Fitting a nanobody to the loops of a cupin domain

A protein surface made largely of loops poses an awkward chemical problem. Exposed backbone and polar side chains are already well solvated, so a binder must replace the water it displaces with suitable partners while also covering the nonpolar groups scattered among them. Our target, a cupin type-2 domain-containing protein from Desulfovibrio subterraneus, presents such a site, with prolines, histidines, acidic groups and hydrophobic side chains close together. All the structures here are computed, and the outcomes come from assessing those modelled interfaces rather than from measurement.

The target sequence is MLNNPFLNSHIALADADICCSEVSWNPHPAFTGVALRHMVTSGHTQGRFSIHLVRVDPGCVLETHNHPDNWEFHSVVSGSARCELDGRITEYAAGVCGVMPQGVAHKVVAGDDGVFILATFVPALL

The starting nanobody is DVQLVESGGGLVQPGGSLRLSCAASGRTFSSYFLGWFRQAPGKAREFVVAISSGGIPFDAVSLEGRFTISRDNAKNTVYLQINSLRPEDTAVYYCASLTWAFGPDGKFNLRAKYWGQGTLVTVSS

In silico complex, binder last:
């Protein structure tokens, strides 16, 4: 049972709101138990950044990967995980943040309750 | 940057087998999905098979398991084993580094970031 205020709240834009509950989950086709909501996208920011809610289900793994064109910032919303960033391990819990430099390998192993991470990409991922 | 060099192509008879290699250099080899594409004469380049950073393969349904991918992270090398070769497998085979990206609909897709130069496989009597 994870408390995640980003599931049913809203995102205020200059001229509209995004209703978070209406943002679709996009499951990862190769990483079981991993899905993303695209909360803020290129269209909202003129390509400057994007923000995504990442869900990793209990015991599931966001396998080792990198982002060759983007820096990524993790803000752990709820749950627990272990993040491996270029060999360094950080224990994720609510309020912990991580900086993923462009092109640097990282992996997230969700704990027994899973994890929700708000991920910001610069420039926009989508 | 990632540099990819394919080898192992050549002339083979139908029903034969061939093993292609892709030597990778550059940062974080183990963090890329790696895959093989091919381009037959006069046709579009098509996806063949890929392997995740954790070693989980996935392939194009149309190839029905004749193509087996493996990776050796210690040697920074990906292999493609091609069995029961047919004349329609004649193509230039390309190694690629792959990242997960998104289409306009917000769904995941694979995008090739870096390509090798290709190695020619010819299946002929």
């Amino acid at each position: 049972m994870l408390n995640n205020p980003f599931l049913n709240s809203h995102i205020a834009l200059a001229d509209a709101d995004i209703c978070c509950s209406e943002v679709s989950w996009n499951p990862h086709p190769a990483f079981t138990g991993v899905a993303l909501r695209h909360m803020v996208t290129s269209g909202h920011t003129q390509g400057r950044f994007s923000i995504h809610l990442v869900r990793v289900d209990p015991g599931c793994v966001l396998e080792t990967h990198n982002h060759p064109d983007n820096w990524e910032f993790h803000s752990v919303v709820s749950g627990s995980a272990r993040c491996e960033l270029d060999g360094r391990i950080t224990e994720y819990a609510a309020g912990v943040c991580g900086v993923m430099p462009q092109g640097v390998a990282h992996k997230v192993v969700a704990g027994d309750d899973g994890v929700f991470i708000l991920a910001t990409f610069v420039p926009a991922l989508l | 940057d990632v540099q990819l060099v394919e080898s192992g192509g050549g002339l083979v008879q139908p029903g034969g087998s061939l093993r292609l290699s892709c030597a990778a250099s550059g940062r974080t080899f183990s963090s890329y999905f790696l895959g093989w594409f091919r381009q037959a004469p006069g046709k579009a380049r098509e996806f063949v098979v890929a392997i995740s950073s954790g070693g989980i393969p996935f392939d194009a349904v149309s190839l029905e398991g004749r193509f087996t991918i493996s990776r050796d992270n210690a040697k920074n090398t990906v292999y493609l084993q091609i069995n029961s070769l047919r004349p329609e497998d004649t193509a230039v085979y390309y190694c690629a580094s792959l990242t997960w990206a998104f289409g306009p609909d917000g769904k995941f897709n694979l995008r090739a970031k870096y390509w090798g130069q290709g190695t020619l496989v010819t299946v002929s009597s």

Numbering runs sequentially along each chain and does not follow an antibody scheme. The nanobody uses all three of its binding loops, CDR1, CDR2 and CDR3. Each mutant is made from the best design so far and compared with it.

The first mutant, Phe108Trp in CDR3, is neither a better nor a poorer predicted binder. The phenylalanine lies against the target's Pro27, His28, Pro29 and Leu36. Tryptophan keeps these contacts, reaches target Asn26, and hydrogen bonds to the backbone of Asn26 and Pro27, while the binder's Phe102 picks up target Leu36. The new hydrogen bonds may only repay the cost of removing water from those groups. The starting design stays.

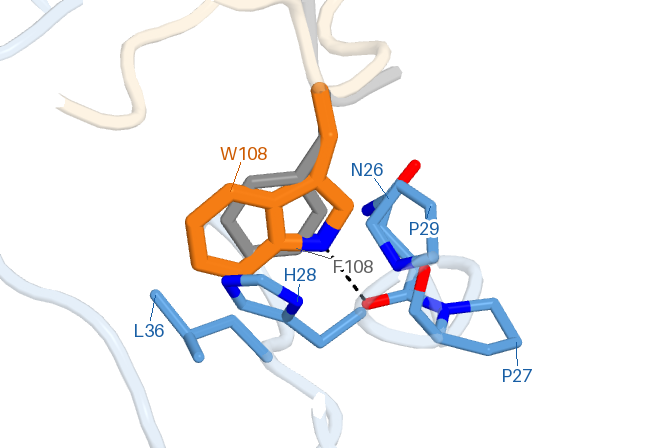
Phe108Trp beside target Asn26, Pro27, His28, Pro29 and Leu36, with the old side chain in gray, the new one in orange and the target's residues in blue. Here and below, any dashes link polar atoms that lie close in one sampled model; the text counts only contacts that most of the models share.

Thr99Lys, also in CDR3, gives a much poorer predicted binder. Threonine rests against the target's Pro68, whereas the lysine mutant cannot be placed on the target with confidence, so there are no new contacts to interpret. A long, charged side chain may simply not fit where a short one sat. Thr99 is retained.

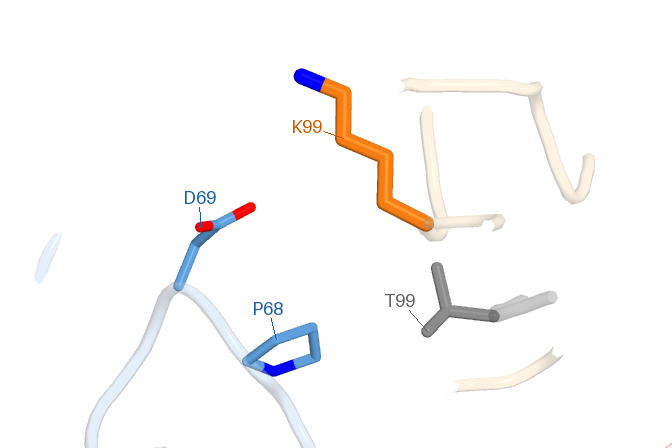
Thr99Lys with target Pro68 and Asp69.

With Gly106Lys in CDR3, the nanobody is a far poorer predicted binder. The glycine hydrogen bonds through its backbone to the target's His38, and the mutant has no reliable modelled arrangement. Glycine allows backbone angles that other residues find costly, so the loop may depend on that freedom, although this is only an inference. The edit is dropped.

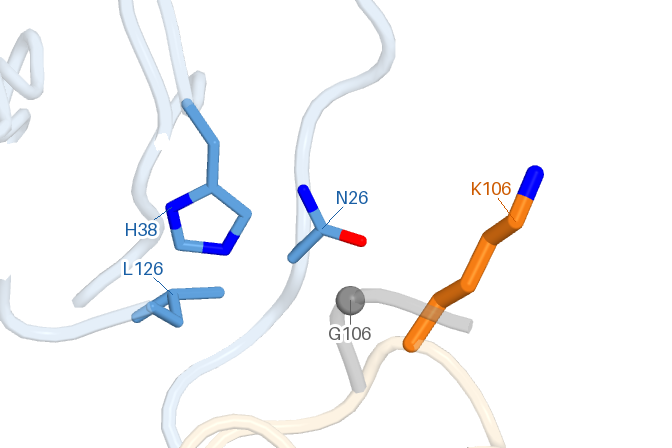
Gly106Lys with target Asn26, His38 and Leu126.

Ser31Gly in CDR1 makes a better predicted binder. Serine hydrogen bonds to the target's Asn66 and touches its Ala105. Glycine gives up the Ala105 contact and meets Asn66 backbone to backbone. Removing the side chain plausibly lets the two main chains settle together more comfortably, a reminder that fewer atoms can make a better fit. This becomes the best design so far.

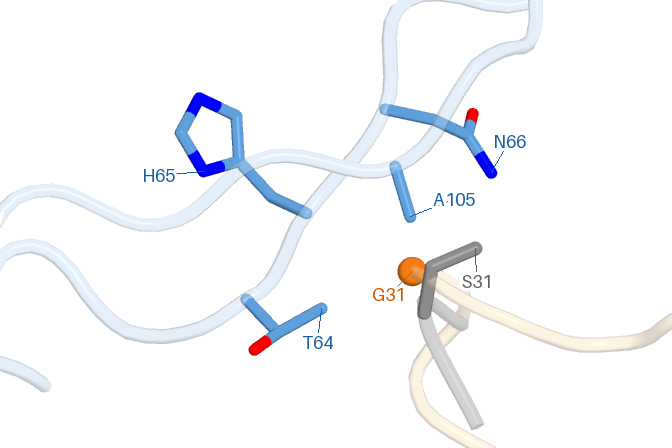
Ser31Gly with target Thr64, His65, Asn66 and Ala105.

The mutant Gly54Phe, in CDR2, is a much poorer predicted binder. The glycine has no consistent contact with the target, and with phenylalanine the complex is no longer confidently modelled. Contacts therefore offer no explanation, though a large ring could disturb the shape of the loop. The glycine stays.

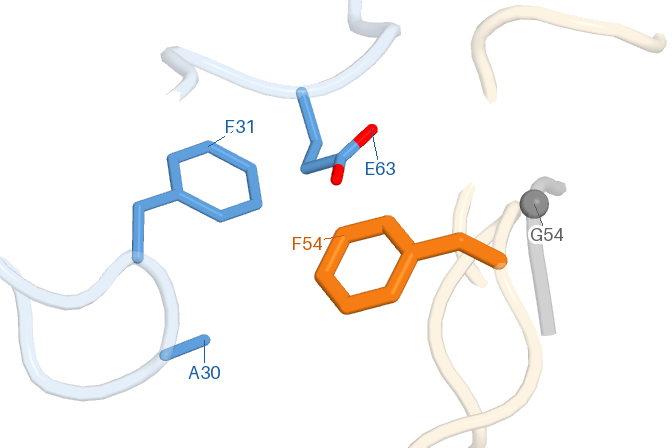
Gly54Phe with target Ala30, Phe31 and Glu63.

The next mutant combines Tyr32Trp, Gly54Asp, Ile56Trp and Thr99Gly across the three loops, and is a poorer predicted binder. Trp32 keeps the tyrosine's contact with target Asn66 and adds Pro68. Asp54 hydrogen bonds to target Thr64 but brings its negative charge close to target Glu63. Where Ile56 touched the target's Phe31 and Glu63, Trp56 touches and hydrogen bonds to Glu63 alone. Gly99 only grazes target Asn66 and Pro68.

Elsewhere, the binder's Phe33 loses target Phe31, and its Trp100 trades target Pro29 for Leu36, Leu62 and His65. Charge repulsion and lost nonpolar contact are both reasonable suspects, but four simultaneous edits prevent us from assigning blame. None is carried forward.

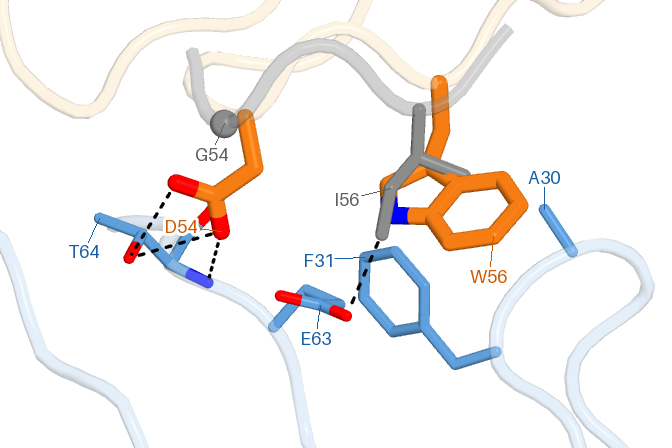
Ile56Trp and Gly54Asp with target Ala30, Phe31, Glu63 and Thr64.

A better predicted binder comes from Ser53Tyr in CDR2. In the best design so far, the serine only brushes the target's Thr64, whereas tyrosine lies firmly against it. Threonine has a methyl group as well as a hydroxyl, and an aromatic ring probably covers that partly nonpolar surface more effectively than serine can. Tyr53 joins Gly31 in the design.

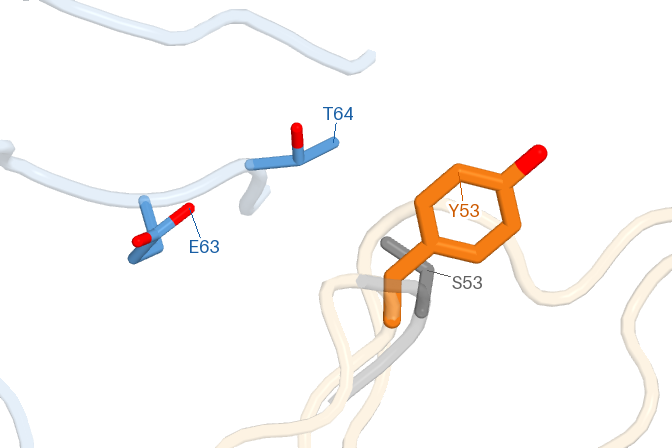
Ser53Tyr with target Glu63 and Thr64.

Lys113Tyr in CDR3 yields a better predicted binder. The lysine formed a salt bridge with target Asp69 in the starting model, but by now has only slight contact with Pro68 and Asp69. Tyrosine packs against both and hydrogen bonds to Asp69, and the binder's Phe102 gains target Leu36. Tyrosine seems well matched to this pair, offering a ring to the proline and a hydrogen bond donor to the aspartate. The edit is kept.

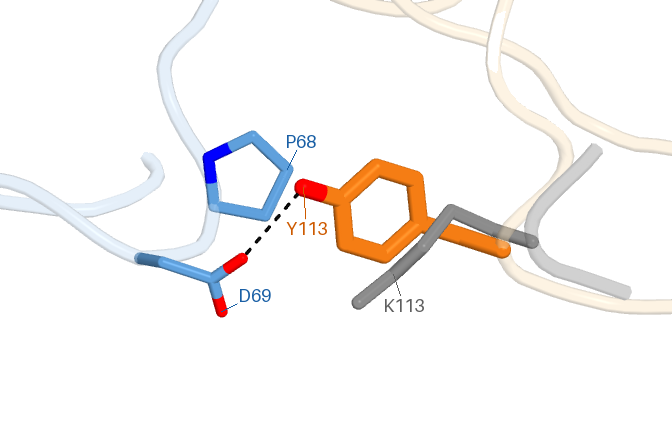
Lys113Tyr with target Pro68 and Asp69.

Gly54Phe, tried on this updated design, is again a far poorer predicted binder. This time there are contacts to read. Glycine just skims target Glu63, while phenylalanine settles on target Thr64. The binder's Tyr53 loses its own contact with Thr64, and its Phe33 loses target Ala30. The new ring appears to displace its neighbor, but the same edit also fared badly before Tyr53 was present, so a broader problem with bulk or loop shape is likely. Gly54 remains.

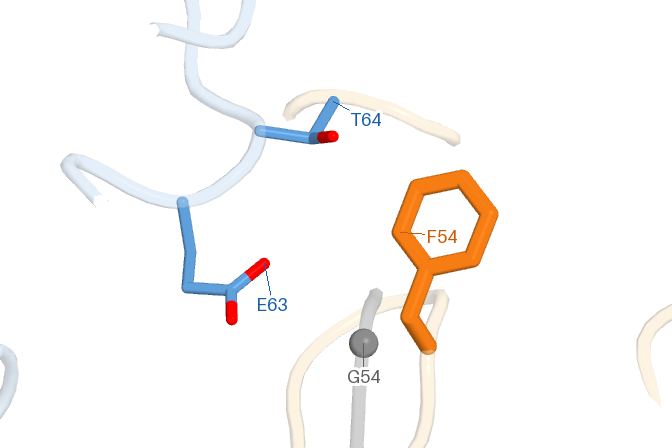
Gly54Phe with target Glu63 and Thr64.

Ile56Tyr in CDR2 produces a poorer predicted binder. Isoleucine sits against the target's Glu63, and tyrosine finds no lasting contact at all. An acidic side chain still has methylene groups for a neighbor to cover, and the branched isoleucine may be better shaped to do so here. Ile56 is retained.

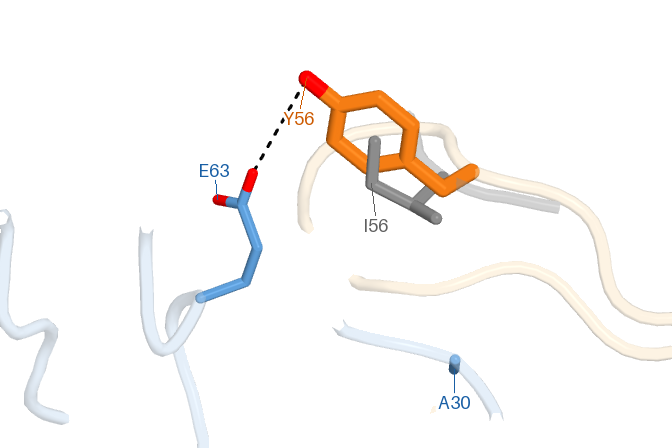
Ile56Tyr with target Ala30 and Glu63.

Together, Ser30Lys and Phe33Glu in CDR1 and Thr99Ser and Ala101Thr in CDR3 make a better predicted binder. Lys30 lies along the target's Thr64 and Ala105, which serine scarcely reached. Glu33 gives up the phenylalanine's packing on target Ala30 and Phe31, keeping only a light touch on Phe31. Ser99 preserves the contact with target Pro68 and adds a hydrogen bond to Asn66. Thr101 grazes target Leu125, where alanine had no steady partner.

The binder's Ile56 also gains target Ala30, and its Trp100 shifts from target Ala30 to Phe31, so neighbors appear to cover what Phe33 vacates. No single edit can be credited, and some may be passengers. All four are carried forward.

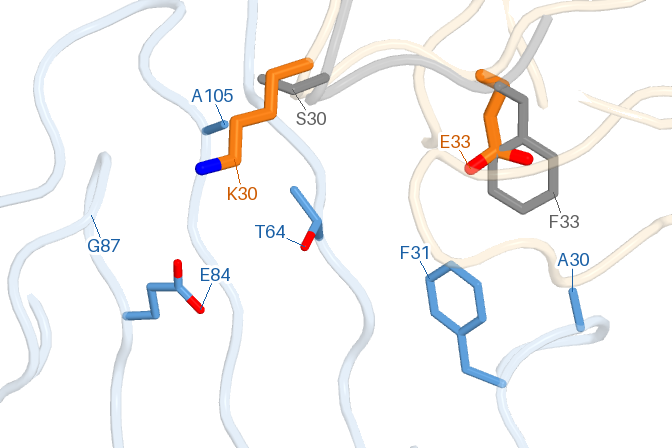
Ser30Lys and Phe33Glu with target Ala30, Phe31, Thr64, Glu84, Gly87 and Ala105.

Phe102Ser in CDR3 leaves an equally good predicted binder, or nearly so. Phenylalanine touches the target's Leu36, His38, Leu125 and Leu126, while serine keeps only the two terminal leucines. The contacts do not explain why losing the ring costs so little, and they show that a well-connected residue need not be essential. The design keeps Phe102.

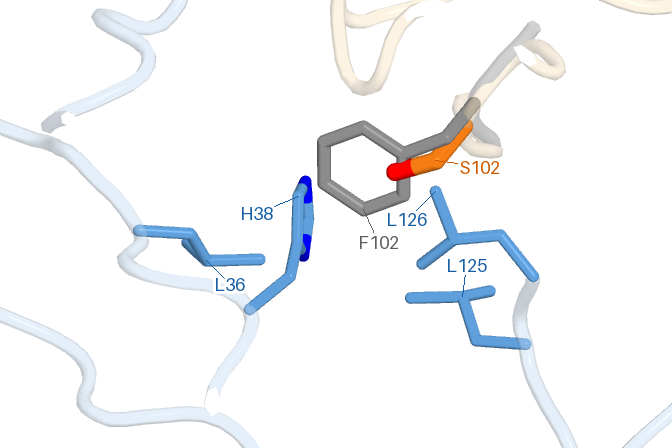
Phe102Ser with target Leu36, His38, Leu125 and Leu126.

With Gly31Asp in CDR1, the mutant is a poorer predicted binder. Aspartate still hydrogen bonds through its backbone to target Asn66 and now touches Ala105, but the backbone-to-backbone pairing made by glycine is no longer seen. The binder's Lys30 leaves target Thr64 and Ala105 for a salt bridge with Asp86, and its Ser99 redirects its hydrogen bond to the backbone of Asn66. Since serine also ranked below glycine, a side chain here probably hinders close approach. Gly31 stays.

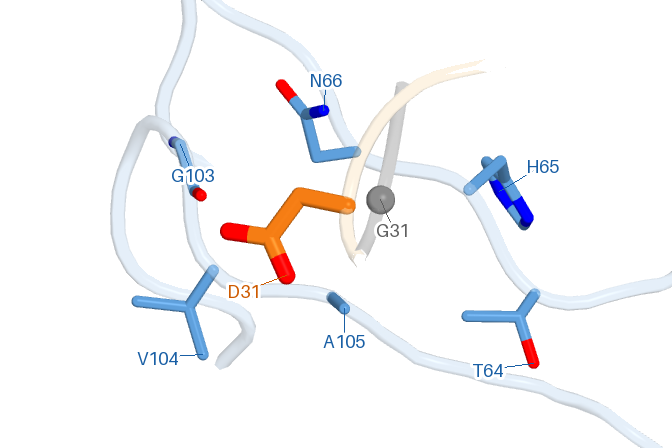
Gly31Asp with target Thr64, His65, Asn66 and Ala105.

Phe108Trp, repeated on the best design so far, is a comparable predicted binder. Both rings now cover the target's Asn26 through Pro29 and Leu36, and tryptophan again adds hydrogen bonds to the backbone of Asn26 and Pro27. The same result in two backgrounds suggests that either aromatic ring serves this patch. Phe108 is retained.

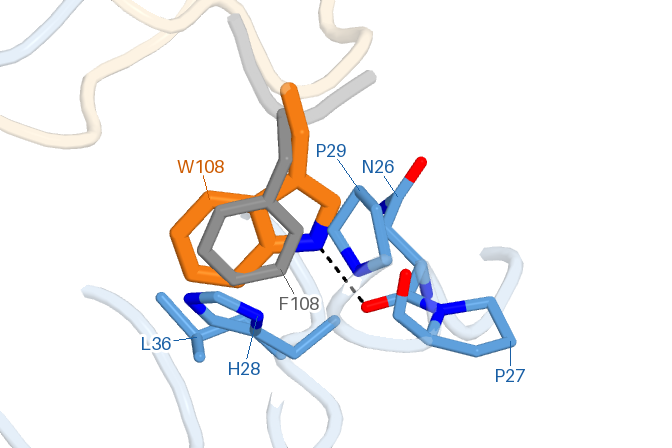
Phe108Trp with target Asn26, Pro27, His28, Pro29 and Leu36.

The combination of Ile56Val and Phe58Arg in CDR2 with Gly106Lys and Tyr113Arg in CDR3 is a much poorer predicted binder. Val56 loses the isoleucine's contacts with target Ala30, Phe31 and Glu63. Phe58 covered target Pro29 and Ala30, but Arg58 only brushes Ala30. Lys106 keeps the backbone hydrogen bond to target His38 and packs against His38 and Leu126. Arg113 stays on target Pro68 and replaces the tyrosine's hydrogen bond to Asp69 with a salt bridge.

The binder's Lys30 gains a backbone hydrogen bond to target Asn66 and its Trp100 regains Ala30, but Lys30 loses target Thr64, Ser52 loses target Phe31, and Ser99 loses its hydrogen bond to Asn66. Weakened CDR2 packing may contribute, as may Gly106Lys, which fared badly alone, but their effects cannot be separated. All four edits are discarded.

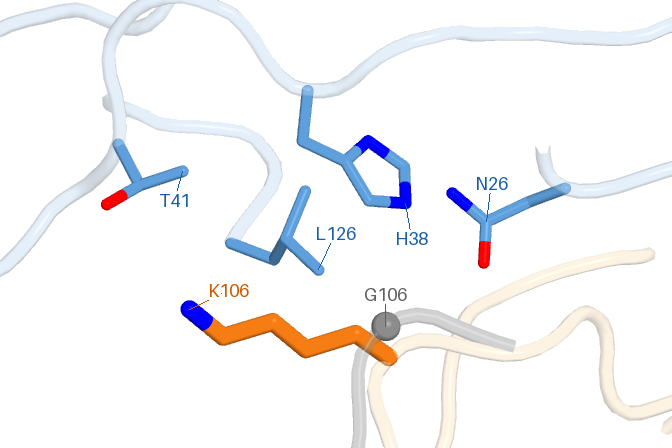
Gly106Lys with target Asn26, His38, Thr41 and Leu126.

The best design overall carries Ser30Lys, Ser31Gly, Phe33Glu, Ser53Tyr, Thr99Ser, Ala101Thr and Lys113Tyr. It is a far better predicted binder than the starting nanobody, and its interface is modelled with confidence.

Its sequence is DVQLVESGGGLVQPGGSLRLSCAASGRTFKGYELGWFRQAPGKAREFVVAISYGGIPFDAVSLEGRFTISRDNAKNTVYLQINSLRPEDTAVYYCASLSWTFGPDGKFNLRAYYWGQGTLVTVSS

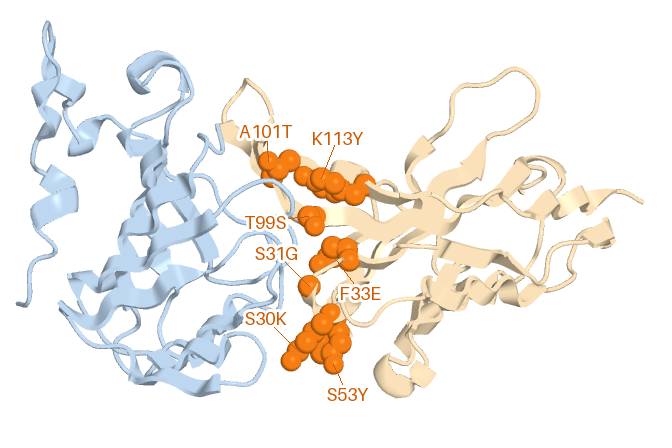
The whole final complex, with the target in pale blue, the binder in pale orange and the side chains that differ from the start as orange spheres.

For this target, the predictions favor nonpolar cover over the stretch from Asn26 to Phe31 and over Leu36, supplied by the binder's Ile56, Phe58, Trp100 and an aromatic ring at 108. Along the target's loop from Glu63 to Asp69, they favor tyrosine at binder position 53 against Thr64, glycine at 31 pairing with the backbone of Asn66, and tyrosine at 113 against Pro68 and Asp69, with the binder's Arg111 adding a salt bridge to Asp69. Lysine at 30 and serine at 99 also fit, though they are supported only as part of a group. Position 102 tolerates a small polar residue despite its hydrophobic neighbors.

The predictions argue against replacing the binder's glycines at 31, 54 and 106 with charged or bulky residues, against lysine at 99, and against tyrosine in place of Ile56. Extra hydrogen bonds or salt bridges do not by themselves make a better predicted binder here, so the favored design pairs well-placed rings with small residues that leave its loops room to fit.